Client: My minibinder covers a mostly helical surface, rich in aromatic and charged side chains, on a toxin from the Rhizobium/Agrobacterium group.

The target is: MNFWKKCIANMSGEAKGYKLAPRARRDLAEIWRYTFETWSLAQADAYYGDIISTVQAIASGRKRGKPIDQIHQGYLTCSCGSHWIVYRQRGAQVVIIRILHQRMNLSRHL

The starting binder is: QYETLPLRLILEGEIVTADYDEKYGIATAFNKNDQFIRMVISKGEPDREALAFNGEKVKFKIIQ

Predicted starting complex, target first:
């Protein structure tokens, strides 16, 4: 029976097991727009979908990133396409901190 | 320097500020569940349906 799942789903974003920090939202929107302007709507949507699928896999425990404590204590990274997904675990919730292009220097941007 | 303008609207019952790209007639925003929503904003368009990136349809209404 899925009664508790239904109740959890009604709690909005917390049911998905992750949260996008404000800067991560901007990062993702900028990635989508850049991809849309550079290639196509279809490629932008596909790449956005790849990033969200990776985030969901992190949140569900299907993927675990590499700790980057030497750069920022408590942060982890997981790759998707040409980007690092930078996140932290906050209890049962994953918080996506940044989504940065892999050519960027993480220590400069964290 | 921004290619977009802020656009106030009601999306799924929530007031949000979307990024409106006048060149392409598209506004984008994140809803309350952190889903990325694309909204077609056509001159004179009466229909207010938006698409999530996964093809789900949602309703929106422009404020002003």
């Amino acid at each position: 029976m899925n009664f508790w799942k239904k109740c959890i789903a009604n709690m909005s974003g917390e049911a998905k097991g992750y949260k996008l920090a404000p800067r991560a939202r901007r990062d993702l929107a900028e990635i989508w727009r850049y991809t849309f302007e550079t290639w196509s709507l279809a490629q932008a949507d596909a790449y956005y979908g790849d990033i969200i699928s990776t985030v969901q896999a992190i949140a569900s425990g299907r993927k675990r990133g590499k700790p980057i404590d030497q750069i920022h204590q408590g942060y982890l990274t997981c790759s998707c396409g040409s980007h690092w997904i930078v996140y932290r675990q906050r209890g049962a919730q994953v918080v996506i901190i940044r989504i940065l292009h892999q050519r960027m220097n993480l220590s400069r941007h964290l | 320097q921004y290619e977009t303008l802020p656009l106030r609207l009601i999306l799924e019952g929530e007031i949000v500020t979307a990024d409106y790209d006048e060149k392409y007639g598209i506004a984008t925003a994140f809803n309350k569940n952190d889903q990325f929503i694309r909204m077609v904003i056509s001159k004179g368009e009466p229909d207010r349906e938006a698409l999530a990136f996964n093809g789900e349809k949602v309703k929106f209404k422009i404020i002003q």

Consultant: The binder's strands and loops lie across target W32, F36 and Y48, with salt bridges to target R25 and D45. Every structure and binding effect here is computed, not measured.

Client: The starting binder is our incumbent, the design each mutant has to beat. Its loop residue Y24 rests against target F36. Does Y24→E weaken or strengthen binding?

Consultant: It weakens predicted binding, and no reliable pose emerges. A charged glutamate is probably a poor substitute for a ring beside the target's phenylalanine.

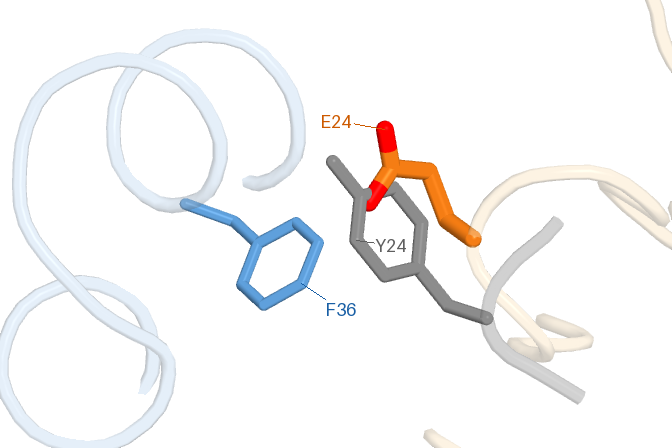
Y24→E beside target F36, with the old side chain gray, the new one orange and target residues blue. Throughout, dashed lines are the polar contacts of just the one model drawn; the text goes by what most predictions agree on, which may be fewer bonds.

Client: Binder D19 grazes target R33, and loop residue N33 grazes target S12 and G13. True or false: D19→K with N33→I would favor binding.

Consultant: False; the pair is expected to disfavor it. The mutant has no dependable pose. Lysine may repel the target's arginine, but either replacement could be responsible.

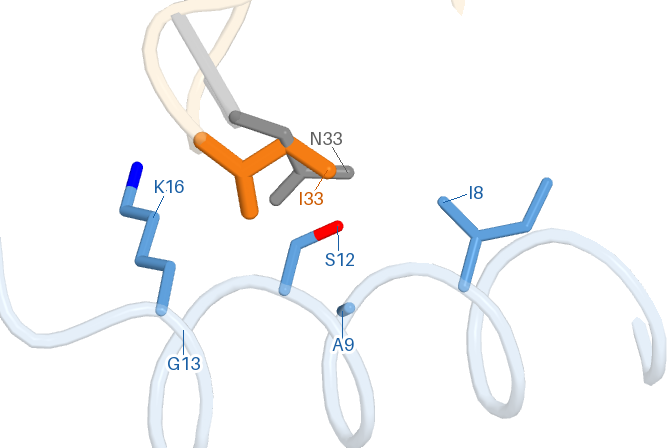
N33→I with target I8, A9, S12, G13 and K16.

Client: In the binder's loops, Y2 has no stable contact, while F53 lies against target Y48 and G49. Should Y2→W with F53→Y go into affinity maturation?

Consultant: Yes; predicted binding improves, making this the incumbent. The pose shifts, and W2 meets target W32, R33, F36 and E37, hydrogen-bonding to that arginine's backbone. Y53 keeps its predecessor's contacts, while binder Q1 and Y24 gain hydrogen bonds to target E37. The broad indole plausibly helps by covering more surface, though its effect isn't isolated.

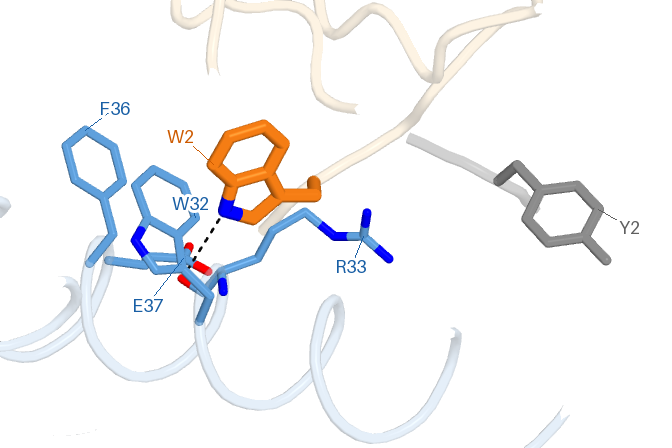
Y2→W with target W32, R33, F36 and E37, the old binder laid onto the new pose.

Client: W2 now occupies that patch, and binder R38 touches target W32 and L41 while pairing with target D45. Does W2→Q with R38→M loosen or tighten the grip?

Consultant: It loosens the predicted grip greatly, leaving no trustworthy pose. Giving up both indole packing and a salt bridge is the likely cost.

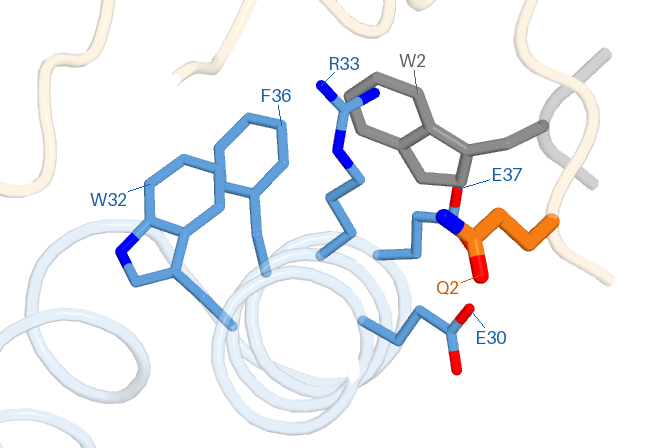
W2→Q with target E30, W32, R33, F36 and E37.

Client: In the incumbent, D19 on the second strand forms a salt bridge with target R33. What's the verdict on D19→R?

Consultant: Very unfavourable, with much weaker computed binding. The mutant can't be placed reliably, but this lone replacement suggests that charge matters: an attraction to the target's arginine would become a repulsion.

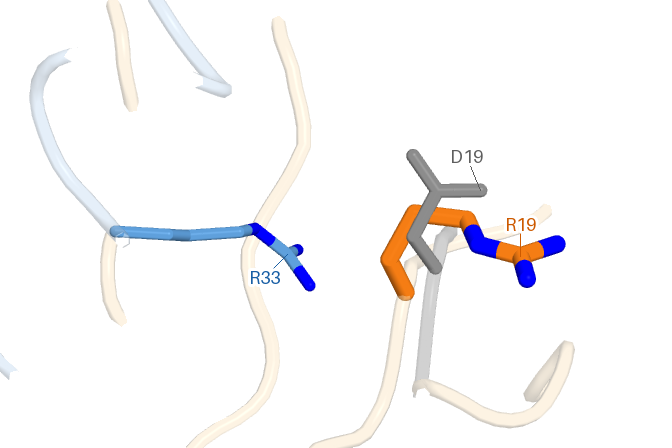
D19→R beside target R33.

Client: Besides that bridge, binder I26 on the third strand touches target F36. Does D19→E with I26→L weaken or strengthen binding?

Consultant: It weakens modelled binding. In a shifted pose, E19 pairs with target R26 and R33, L26 touches target W32 and F36, and W2 gains a hydrogen bond to target E37. These added contacts don't explain the loss.

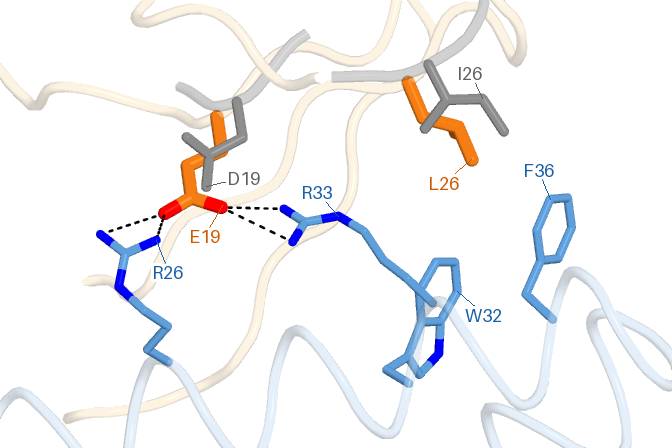
D19→E and I26→L with target R26, W32, R33 and F36.

Client: On the fourth strand, binder Q35 has no lasting contact, while binder F36 nestles among target A29, W32 and Y48. True or false: Q35→A with F36→Y would favor binding.

Consultant: False; predicted binding falls sharply, with no convincing pose. The added hydroxyl may be hard to bury among those residues, though the alanine could contribute.

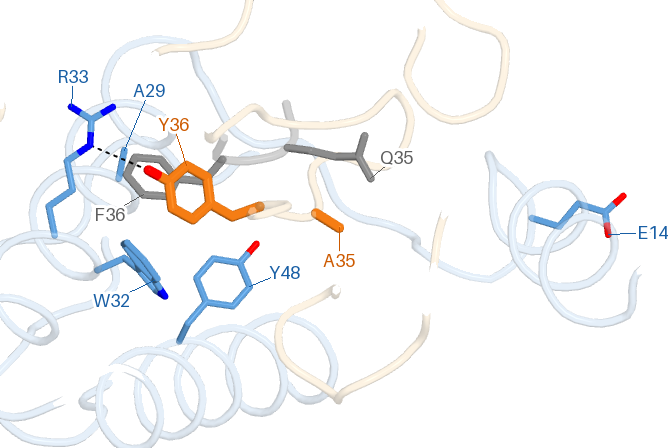
Q35→A and F36→Y with target E14, A29, W32, R33 and Y48.

Client: On that strand, R38 touches target W32, L41 and D45, and V40 makes no steady contact. Should R38→P with V40→K go into the maturation round?

Consultant: Yes; the pair is predicted to boost binding and joins the incumbent. P38 touches only target W32, K40 has no stable partner, and binder F30 regains contact with target L28. The contacts don't readily explain the gain, since a salt bridge disappears and proline usually suits strands poorly.

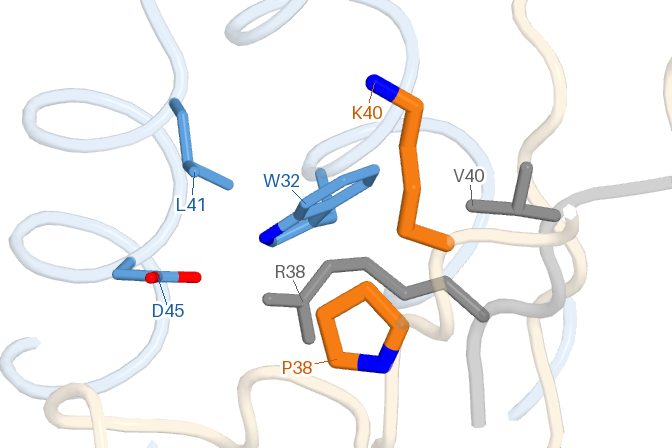
R38→P and V40→K with target W32, L41 and D45.

Client: Neither binder K43, in a loop, nor L51, on the fifth strand, holds a target contact. Can you advise whether K43→E with L51→K weakens or strengthens the grip?

Consultant: It strengthens the modelled grip, so both are carried forward. Neither new residue steadily engages the target, so the benefit may be indirect, perhaps through the binder's fold or charge distribution.

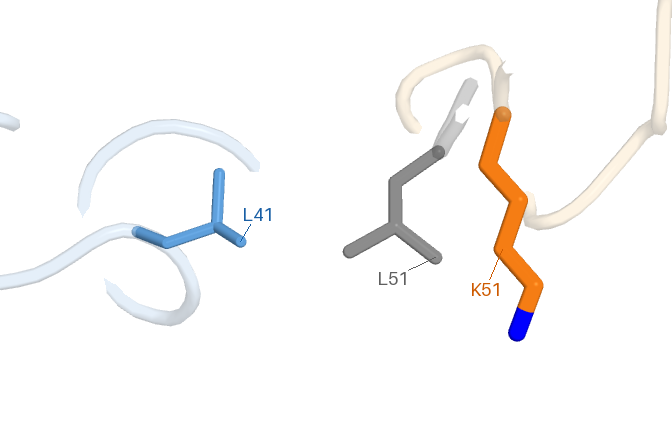
L51→K with target L41.

Client: Binder Q1 hydrogen-bonds through its backbone to target E37, and D19 still pairs with target R33. What's the verdict on Q1→H with D19→I?

Consultant: Unfavourable, with far weaker predicted binding. H1 keeps the backbone bond, but I19 only brushes target R33, and the pose shifts, bringing binder N54 against target W4. The lost salt bridge is the likelier cause, given the earlier charge reversal.

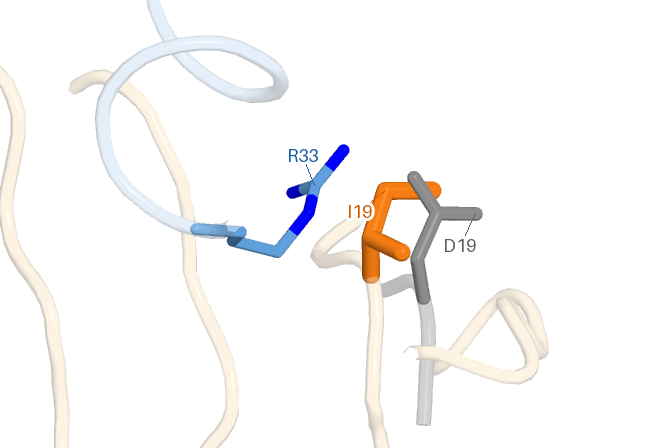
D19→I beside target R33.

Client: Binder Y24 touches target F36 and hydrogen-bonds to target E37. T28, on the third strand, touches target W32 and hydrogen-bonds to target R33. Does Y24→R with T28→F weaken or strengthen binding?

Consultant: It weakens computed binding greatly. R24 pairs with target E37, and F28 meets target W32 and R33 without the hydrogen bond. The pose shifts, costing Q1 and W2 their hydrogen bonds and parting W2 from target W32. The bulky ring may displace its neighbours.

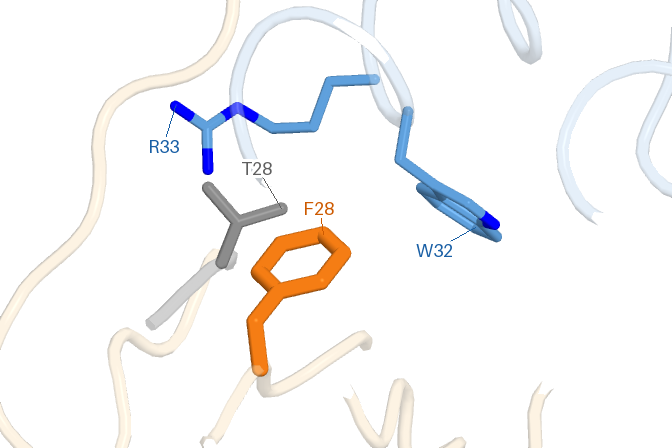
T28→F with target W32 and R33.

Client: Binder Q35 now skims target Y48. Binder F36 touches target A29, W32 and Y48, with a backbone hydrogen bond to the last. True or false: Q35→V with F36→L would favor binding.

Consultant: False; expected binding is about the same, so the incumbent stays. Both new residues keep the old contacts, although Q1 and W2 lose some of theirs. Leucine seems an adequate nonpolar filler here, so a ring may be dispensable.

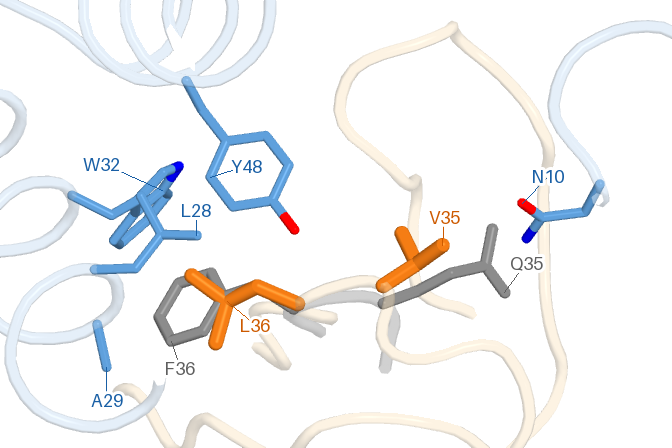
Q35→V and F36→L with target N10, L28, A29, W32 and Y48.

Client: Binder E12 sits in a loop with no regular target contact. Should E12→D go into affinity maturation?

Consultant: Yes; modelled binding improves, and this mutant becomes the incumbent. The shorter aspartate also stays clear of the target, and binder F36 loses its backbone bond to target Y48. The contacts offer no explanation.

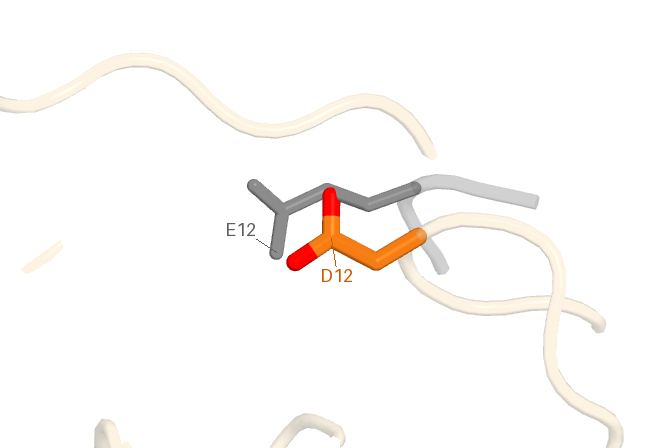
E12→D, with no target residue close enough to draw.

Client: Binder F30, on the third strand, leans on target R25, while Y53 covers target D45, Y48, G49 and I52. Does F30→Q with Y53→R loosen or tighten the grip?

Consultant: It loosens the predicted grip severely, and no credible pose remains. Flexible polar side chains probably can't reproduce the packing of those rings, though the blame can't be divided.

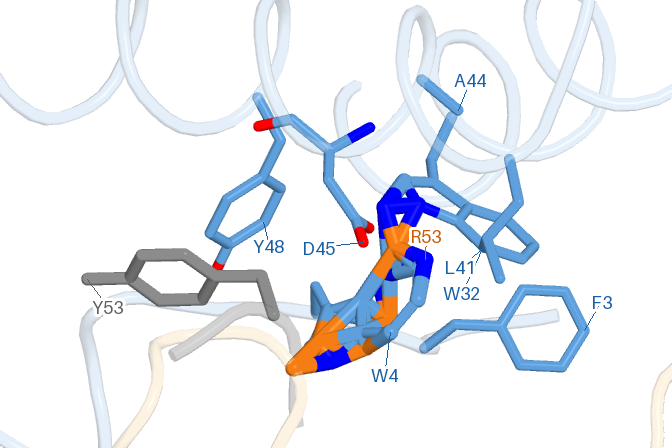
Y53→R with target F3, W4, W32, L41, A44, D45 and Y48.

Client: Y53 covers that same patch, and binder E43 has no persistent contact. What's the verdict on E43→K with Y53→F, restoring both starting residues?

Consultant: Unfavourable, with far weaker modelled binding. The pose shifts, F53 moves to target W32 and L41, and K43 finds no steady partner. Tyrosine's hydroxyl may help position the ring, but phenylalanine reaches target Y48 in the starting binder, and the charge reversal may matter too.

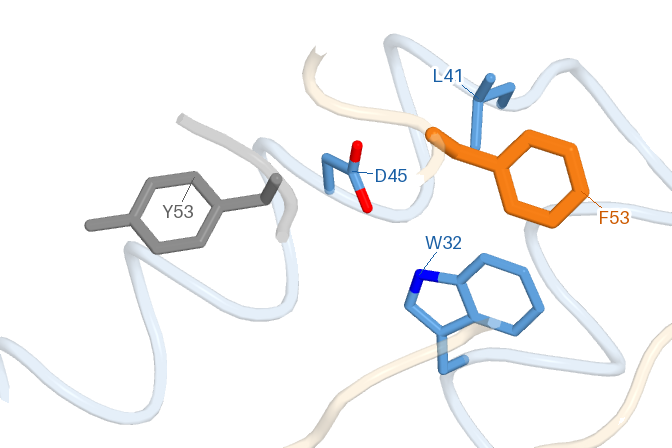
Y53→F with target W32, L41 and D45, the old binder laid onto the new pose.

Client: Binder W2 spans target W32, R33, F36 and E37, and T28 touches the first two. Both hydrogen-bond to target R33. Does W2→Y with T28→L weaken or strengthen binding?

Consultant: It weakens predicted binding by a large margin. In a shifted pose, Y2 touches target A29, E30 and R33, and L28 touches target A29, W32 and R33. Both hydrogen bonds and D19's salt bridge vanish. New bridges from binder D21 and K23 to target R33 and E37, respectively, apparently don't compensate.

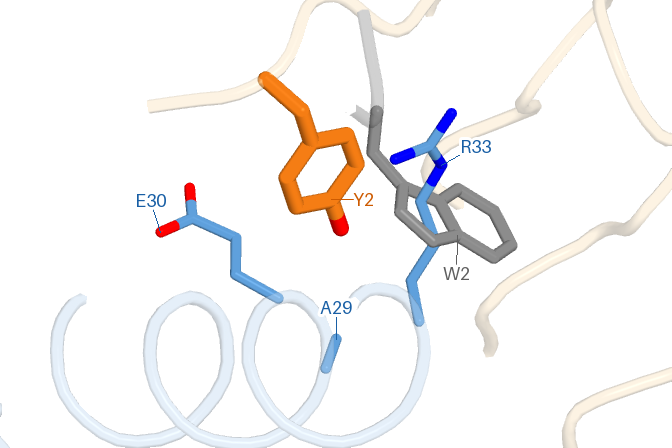
W2→Y with target A29, E30 and R33, the old binder laid onto the new pose.

Client: Which design comes out best overall?

Consultant: The incumbent carrying Y2→W, E12→D, R38→P, V40→K, K43→E, L51→K and F53→Y, which is predicted to bind far better than the start, with a confidently modelled interface.

Its sequence is: QWETLPLRLILDGEIVTADYDEKYGIATAFNKNDQFIPMKISEGEPDREAKAYNGEKVKFKIIQ

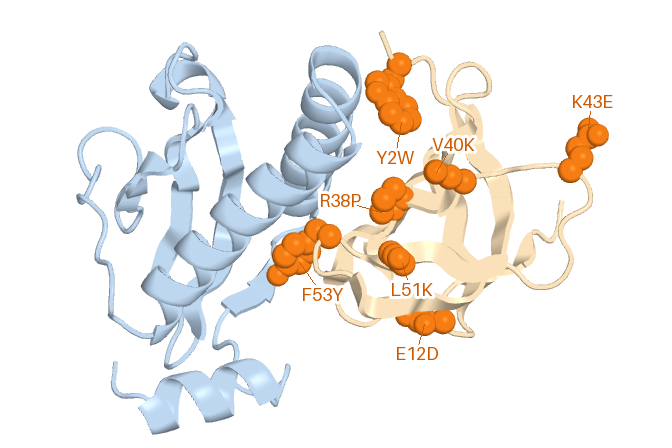
The final complex, with the target pale blue, the binder pale orange and side chains differing from the start as orange spheres.

Client: What does this target want from a binder?

Consultant: The predictions favor nonpolar packing around target W32, F36 and Y48, supported by polar links to target R25, R33 and E37. On the binder, that means tryptophan at 2, tyrosines at 24 and 53, aspartate at 19, a small hydrogen-bonding threonine at 28, and phenylalanine or leucine at 36. Binder Q1, I26, F30, D34 and P38 complete the interface, while D12, K40, E43 and K51 accompany gains without steady contacts.

They disfavor glutamate at 24 and a positive charge at 19. Paired replacements also caution, less conclusively, against smaller residues at 2, bulk at 28, tyrosine at 36 and removing the rings at 30 and 53. Above all, they favor preserving the arrangement around target R33 over collecting new salt bridges.